Designing a minibinder against a Bacteroidota cupin domain protein

The target is the (S)-ureidoglycine aminohydrolase cupin domain-containing protein from Bacteroidota, or possibly one domain of it.

Target sequence: MNKIFINKNIDAEKLDKIKKWPIWEKDVSHFSISYEYTEECYIIEGRVMIECEGEIYHLEPGDFVRIDKGLSCIWDIKEKVRKYYDYIK

Starting binder: SLAEELAYLERMYRVLQRRARGADPNEEEDEEEEEIAAELAGLSQSEIQQMMQMIHIMMREYEEELALLQ

Predicted complex (target, then binder):
Amino acid sequence: MNKIFINKNIDAEKLDKIKKWPIWEKDVSHFSISYEYTEECYIIEGRVMIECEGEIYHLEPGDFVRIDKGLSCIWDIKEKVRKYYDYIK
Amino acid sequence: SLAEELAYLERMYRVLQRRARGADPNEEEDEEEEEIAAELAGLSQSEIQQMMQMIHIMMREYEEELALLQ
Repeated sequence: MNKIFINKNIDAEKLDKIKKWPIWEKDVSHFSISYEYTEECYIIEGRVMIECEGEIYHLEPGDFVRIDKGLSCIWDIKEKVRKYYDYIK
Repeated sequence: SLAEELAYLERMYRVLQRRARGADPNEEEDEEEEEIAAELAGLSQSEIQQMMQMIHIMMREYEEELALLQ
């Protein structure tokens, strides 16, 4: 079952590993994406709404997010976002 | 070579990252990146994000293969 998972309280050890991931940033914008690979990301700054298959998720700084492959989502960036991100096969 | 292919993917990924954040195309670092940016002109943000997924995975696979050769 493909889902979005949000963890608002990851521990320091996990964050230390995540900080080695590349950084992505984007100003206010709106776009769709189909996930051929699972994305894991950690929101450094910004405010984002993600709509996936009729469900709406609000992302904010400190959120760790996993978006399972197979999902089609709309990202609605409300405030400039910066995130660490990685894709998993 | 595998190393040369990885270097090209890294340059392409850098161009994609700039385009994803809305950077000015005139901010490309060199002539090769300008050529890549021209080839990627006209891509939507959605298409840019799709390509970033693919290139990210390819780069990791090439890096792992190079590590095995050492």

All structures and binding effects here come from a computer model, and none is measured.

Problem: What does glutamate in place of Gln45, in the binder's third helix, do?

Solution: Computed binding is about the same, and the starting design remains the current lead. Glutamine rests against target Lys26 and Phe31, whereas glutamate forms a salt bridge to Lys26 and leaves Phe31. The gain and loss may roughly cancel.

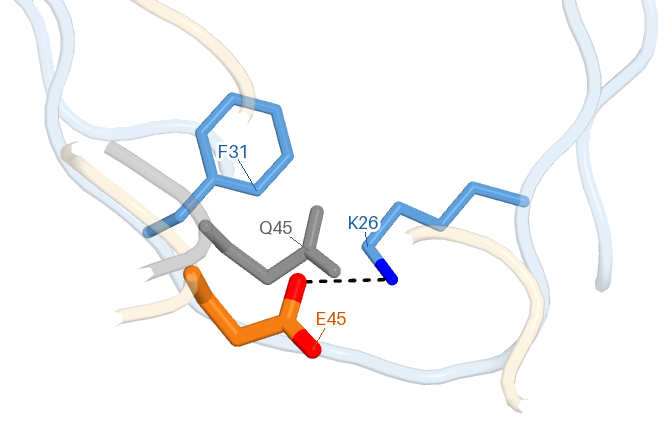
Glutamate in place of Gln45 near target Lys26 and Phe31, with the old side chain gray, the new one orange and target residues blue. Dashes in these pictures mark polar contacts in a single prediction; the text goes by what most predictions agree on, which may be fewer bonds.

Problem: How does glutamine in place of Ala20, in the binder's first helix, fare?

Solution: Computed binding goes up, and this mutant becomes the current lead. Glutamine keeps alanine's contact with target Trp24 and the hydrogen bond from its own backbone to target Lys26. Its longer, polar side chain also reaches the backbone of target Glu25, adding a hydrogen bond that probably helps.

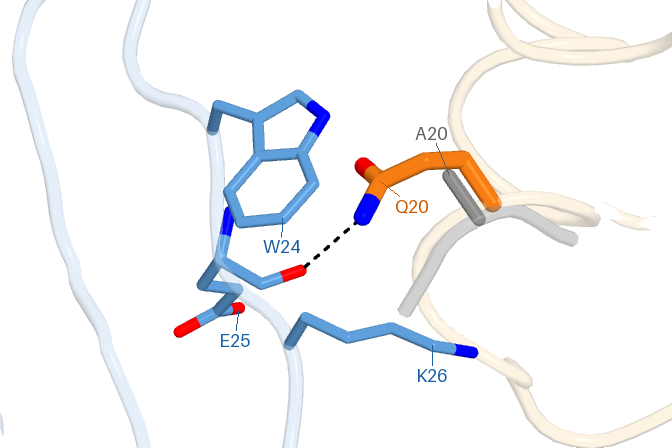
Glutamine in place of Ala20, with target Trp24, Glu25 and Lys26.

Problem: What follows from asparagine in place of Ser46, in the binder's third helix?

Solution: The predicted effect is positive, and the mutation is carried forward with Gln20. Serine hydrogen-bonds to target Ser32. Asparagine instead lies along target Ser32 and Ile33 and bonds to the backbone and side chain of Ser34, suggesting that its amide fits this strand better.

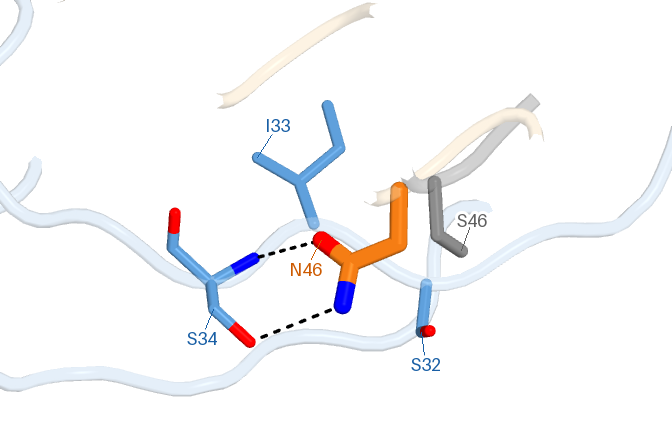
Asparagine in place of Ser46, with target Ser32, Ile33 and Ser34.

Problem: With Gln20 and Asn46 in the binder, what does glutamate in place of Gln45 do?

Solution: The mutant is inferior by the score, so Gln45 stays. Glutamate retains the contact with target Phe31 and adds a salt bridge to target Lys26, so the contacts do not explain the decline. The same mutation can fare differently as the design around it changes.

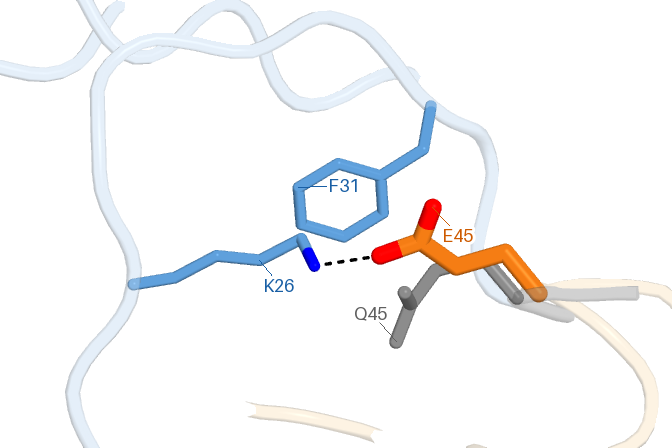
Glutamate in place of Gln45, with target Lys26 and Phe31.

Problem: What happens with histidine in place of Gln49, in the binder's third helix?

Solution: Computed binding goes down, and Gln49 is kept. Both residues hydrogen-bond to target Trp24 and sit against it and Ile33. Nearby, however, binder Gln45 loses touch with target Phe31, and binder Asn46 with target Ile33. The rigid ring may unsettle its neighbours.

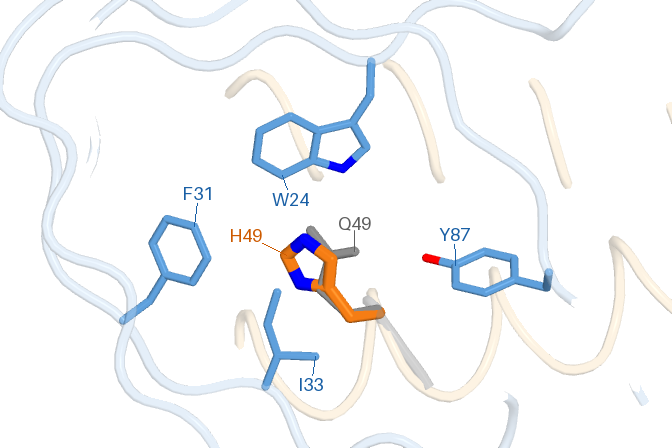
Histidine in place of Gln49, with target Trp24, Phe31, Ile33 and Tyr87.

Problem: How does tryptophan in place of Met52, in the binder's third helix, compare?

Solution: It is far inferior by the score and is dropped. Methionine only grazes target Trp24 and Tyr85, while tryptophan presses against both and hydrogen-bonds to Tyr85. Yet the backbone of binder Gln20 loses its bond to target Lys26, so the added bulk may disturb the first helix's fit.

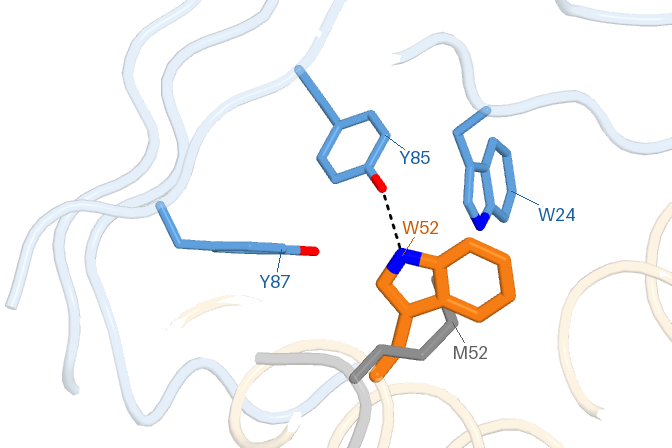
Tryptophan in place of Met52, with target Trp24, Tyr85 and Tyr87.

Problem: What is the effect of glutamine in place of the binder's Asn46?

Solution: The predicted effect is negative, and Asn46 stays. Glutamine still bonds to the side chain of target Ser34, but gives up that residue's backbone and the contact with target Ser32 and Ile33. One extra carbon seems to carry the amide past its best position.

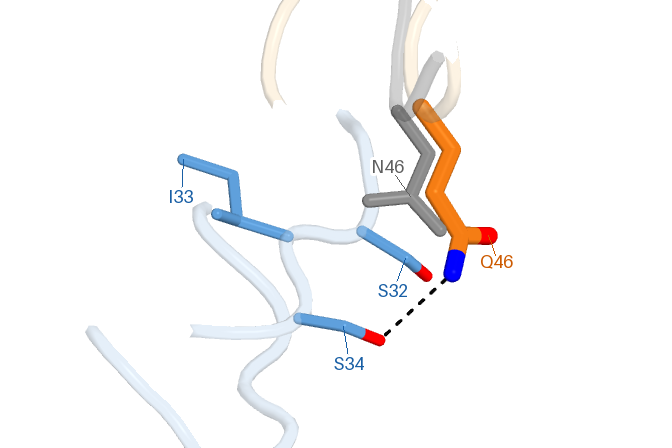
Glutamine in place of Asn46, with target Ser32, Ile33 and Ser34.

Problem: What comes of tyrosine in place of Arg21, in the binder's first helix?

Solution: Computed binding goes down sharply, and the current lead stands. Arginine lies against target Glu25. Tyrosine instead meets target Trp24 and Phe31, with its backbone bonded to Lys26, and the binder shifts on the target. Binder Gln20 loses its hold on target Trp24, Glu25 and Lys26, which may outweigh the new aromatic contacts.

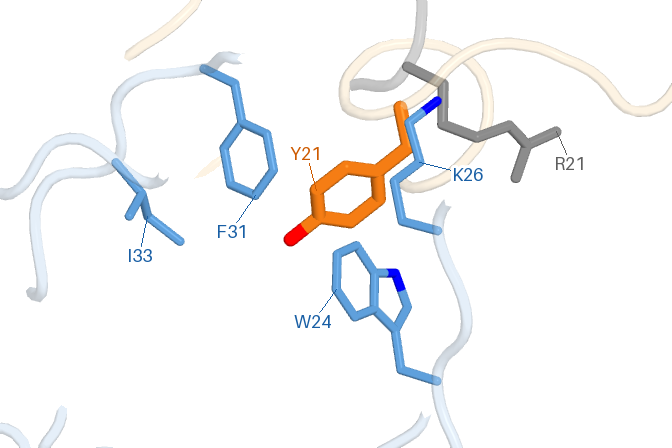
Tyrosine in place of Arg21, with the old binder overlaid on the new pose, near target Trp24, Lys26, Phe31 and Ile33.

Problem: How does leucine in place of the binder's Gln20 fare?

Solution: The predicted effect is strongly negative, so Gln20 remains. The model cannot place this mutant reliably, leaving its contacts unknown. Leucine's side chain cannot make glutamine's hydrogen bond to the backbone of target Glu25, but neither can alanine's, so its branched, nonpolar bulk may also be at fault.

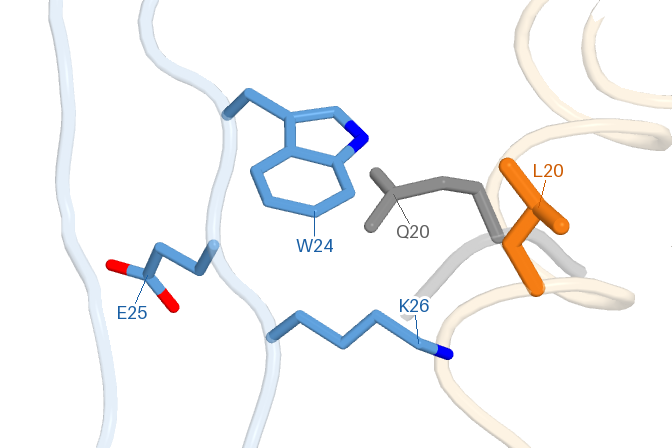
Leucine in place of Gln20, with target Trp24, Glu25 and Lys26.

Problem: What does histidine in place of Gln53, in the binder's third helix, do?

Solution: Computed binding falls steeply, and the mutation is discarded. Glutamine hydrogen-bonds to the target backbone at Ser34, Glu36 and Tyr37 while nestling against Tyr35 and Tyr87. No trustworthy complex emerges with histidine, whose ring probably cannot reproduce the amide's bonding geometry.

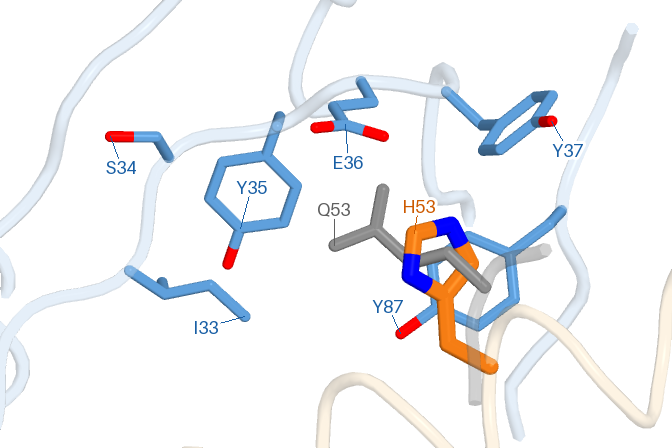
Histidine in place of Gln53, with target Ile33 through Tyr37 and Tyr87.

Problem: What happens with glutamate in place of the binder's Arg21?

Solution: This mutant is far inferior by the score, and Arg21 stays. A negative charge now sits beside target Glu25 where a positive one lay, so repulsion is a likely contributor. Binder Asn46 also loses a hydrogen bond to target Ser34, and binder Gln49 parts from target Trp24.

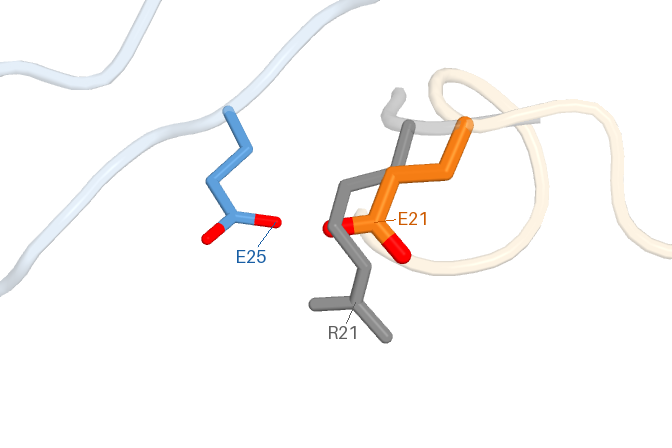
Glutamate in place of Arg21, with target Glu25.

Problem: How does tyrosine in place of Ile57, in the binder's third helix, compare?

Solution: Computed binding goes down a long way, so Ile57 is retained. Isoleucine fits against target Tyr37, Tyr87 and Lys89. Tyrosine misses Tyr87, and the salt bridge from binder Glu61 to target Lys89 breaks. The site appears to suit a more compact hydrophobic side chain.

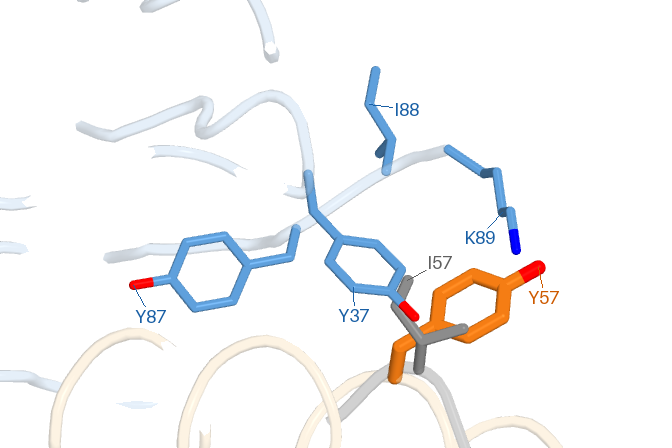
Tyrosine in place of Ile57, with target Tyr37, Tyr87, Ile88 and Lys89.

Problem: What follows from asparagine in place of the binder's Arg21?

Solution: The predicted effect is large and negative, leaving the current lead unchanged. Asparagine trades the contact with target Glu25 for a hydrogen bond to the backbone of target Asp27, and binder Asn46 loses part of its hold on the target. As with tyrosine and glutamate, removing a long, positive side chain from beside Glu25 may be the cost.

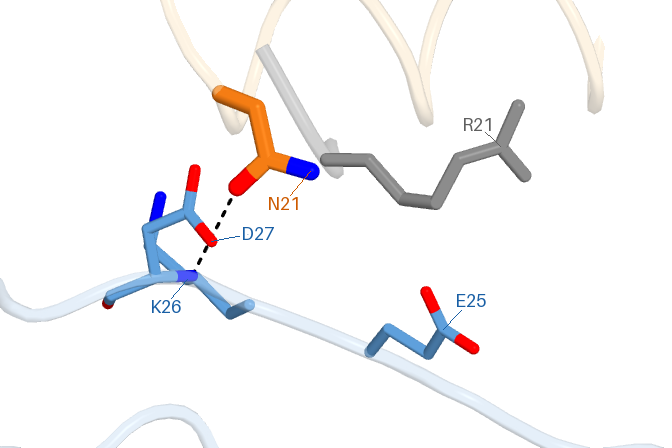
Asparagine in place of Arg21, with target Glu25, Lys26 and Asp27.

Problem: What is the effect of isoleucine in place of His56, in the binder's third helix?

Solution: By the score it is greatly inferior, and His56 stays. Histidine touches target Pro22 and Tyr87 and hydrogen-bonds to Asp86. Isoleucine meets target Tyr85 and Tyr87, but this nonpolar contact apparently cannot make up for leaving Pro22 and Asp86.

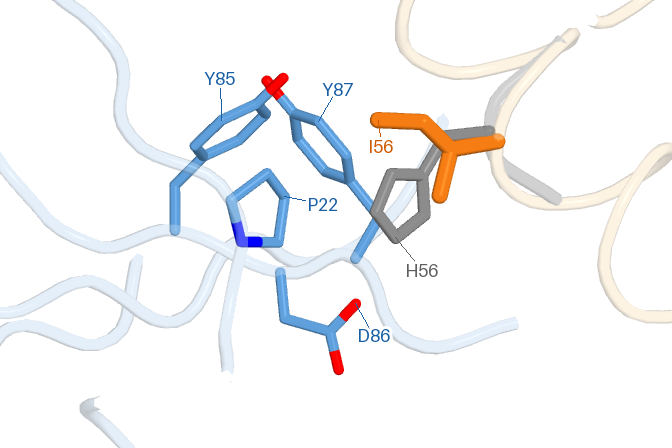
Isoleucine in place of His56, with target Pro22, Tyr85, Asp86 and Tyr87.

Problem: What comes of asparagine in place of Gln50, in the binder's third helix?

Solution: Computed binding goes down, and Gln50 is kept. Glutamine rests on target Ser34 and hydrogen-bonds to target Glu36, whereas asparagine only brushes Ser34. It seems too short for the gap, and binder Gln45 and Asn46 lose contacts too.

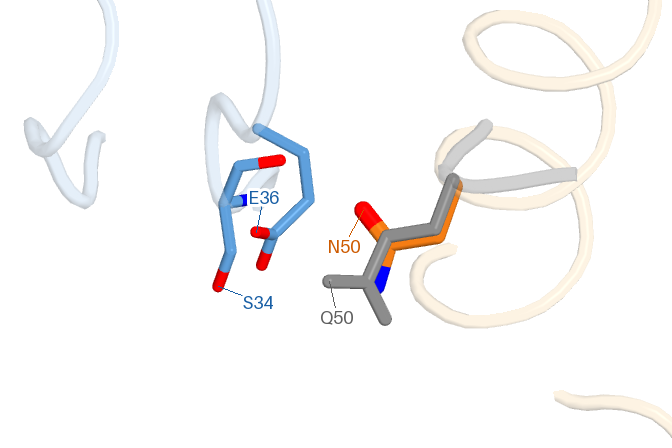
Asparagine in place of Gln50, with target Ser34 and Glu36.

Problem: How does glutamate in place of the binder's Gln53 fare?

Solution: The predicted effect is strongly negative, so Gln53 remains. There is no dependable structure of this mutant to inspect. Glutamate has nearly glutamine's shape, but its charged side chain cannot donate hydrogen bonds, which the target backbone at Ser34, Glu36 and Tyr37 probably calls for.

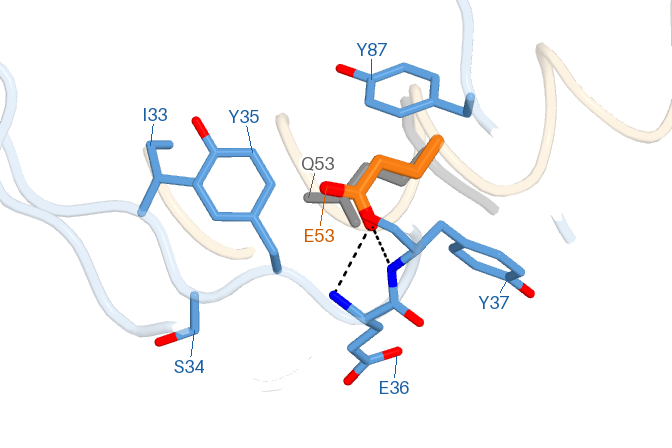
Glutamate in place of Gln53, with target Ile33 through Tyr37 and Tyr87.

Problem: What does asparagine in place of the binder's His56 do?

Solution: Computed binding drops heavily, and the mutant is set aside. Its position on the target is too uncertain to show contacts. Taken with the isoleucine result, this suggests that the site needs both histidine's ring, against target Pro22 and Tyr87, and its polar reach to Asp86.

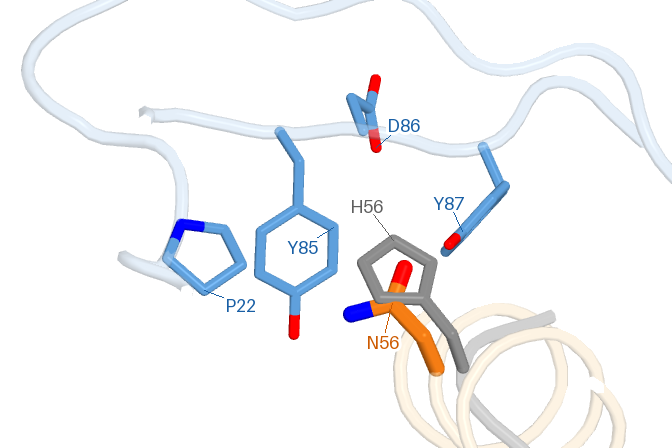
Asparagine in place of His56, with target Pro22, Tyr85, Asp86 and Tyr87.

Problem: What happens with arginine in place of Met54, in the binder's third helix?

Solution: The mutant is superior by the score and becomes the current lead. Methionine scarcely reaches target Tyr37, while arginine lies against target Glu36 and forms a salt bridge with it. The gain plausibly comes from giving this acidic loop residue a positive partner at a little-used position.

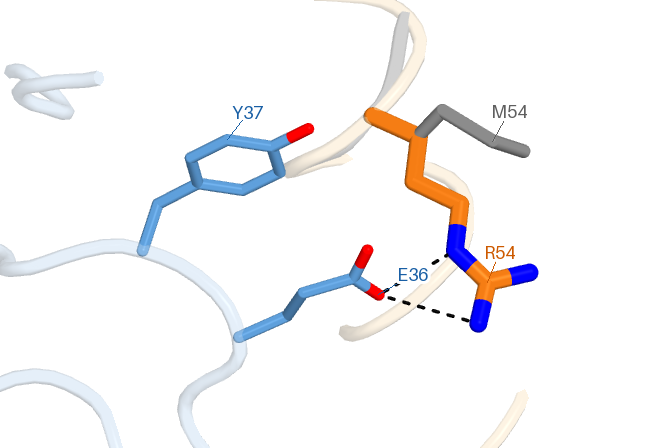
Arginine in place of Met54, with target Glu36 and Tyr37.

The best design overall has glutamine in place of Ala20, asparagine in place of Ser46 and arginine in place of Met54. It is far superior to the start by the score, and its interface is predicted with moderate confidence.

Final binder: SLAEELAYLERMYRVLQRRQRGADPNEEEDEEEEEIAAELAGLSQNEIQQMMQRIHIMMREYEEELALLQ

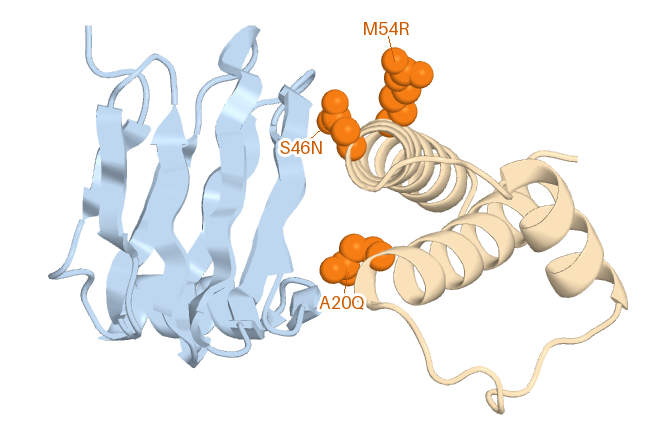
The final complex, with the target pale blue, the binder pale orange and the side chains that differ from the start as orange spheres.

For this target, the predictions favor amides of the right length that bond to its backbone: binder Gln20 at target Glu25, binder Asn46 at target Ser34, and binder Gln53 at target Ser34, Glu36 and Tyr37. They also favor arginine at binder positions 21 and 54, beside target Glu25 and Glu36 respectively. Around target Tyr87, they prefer histidine's polar ring at binder position 56 and a compact hydrophobic isoleucine at 57. Glutamine remains the choice at binder positions 45, 49 and 50. Binder Tyr13 hydrogen-bonds to target Tyr85, and binder Arg60 and Glu61 form salt bridges to target Asp86 and Lys89, though no mutant tests their importance.

The predictions argue against large aromatic residues at binder positions 21, 52 and 57, negative charge at 21 and 53, leucine at 20, and asparagine at 21 or 56. They also discourage lengthening the binder's Asn46, shortening its Gln50, or adding a local contact at the expense of established ones elsewhere.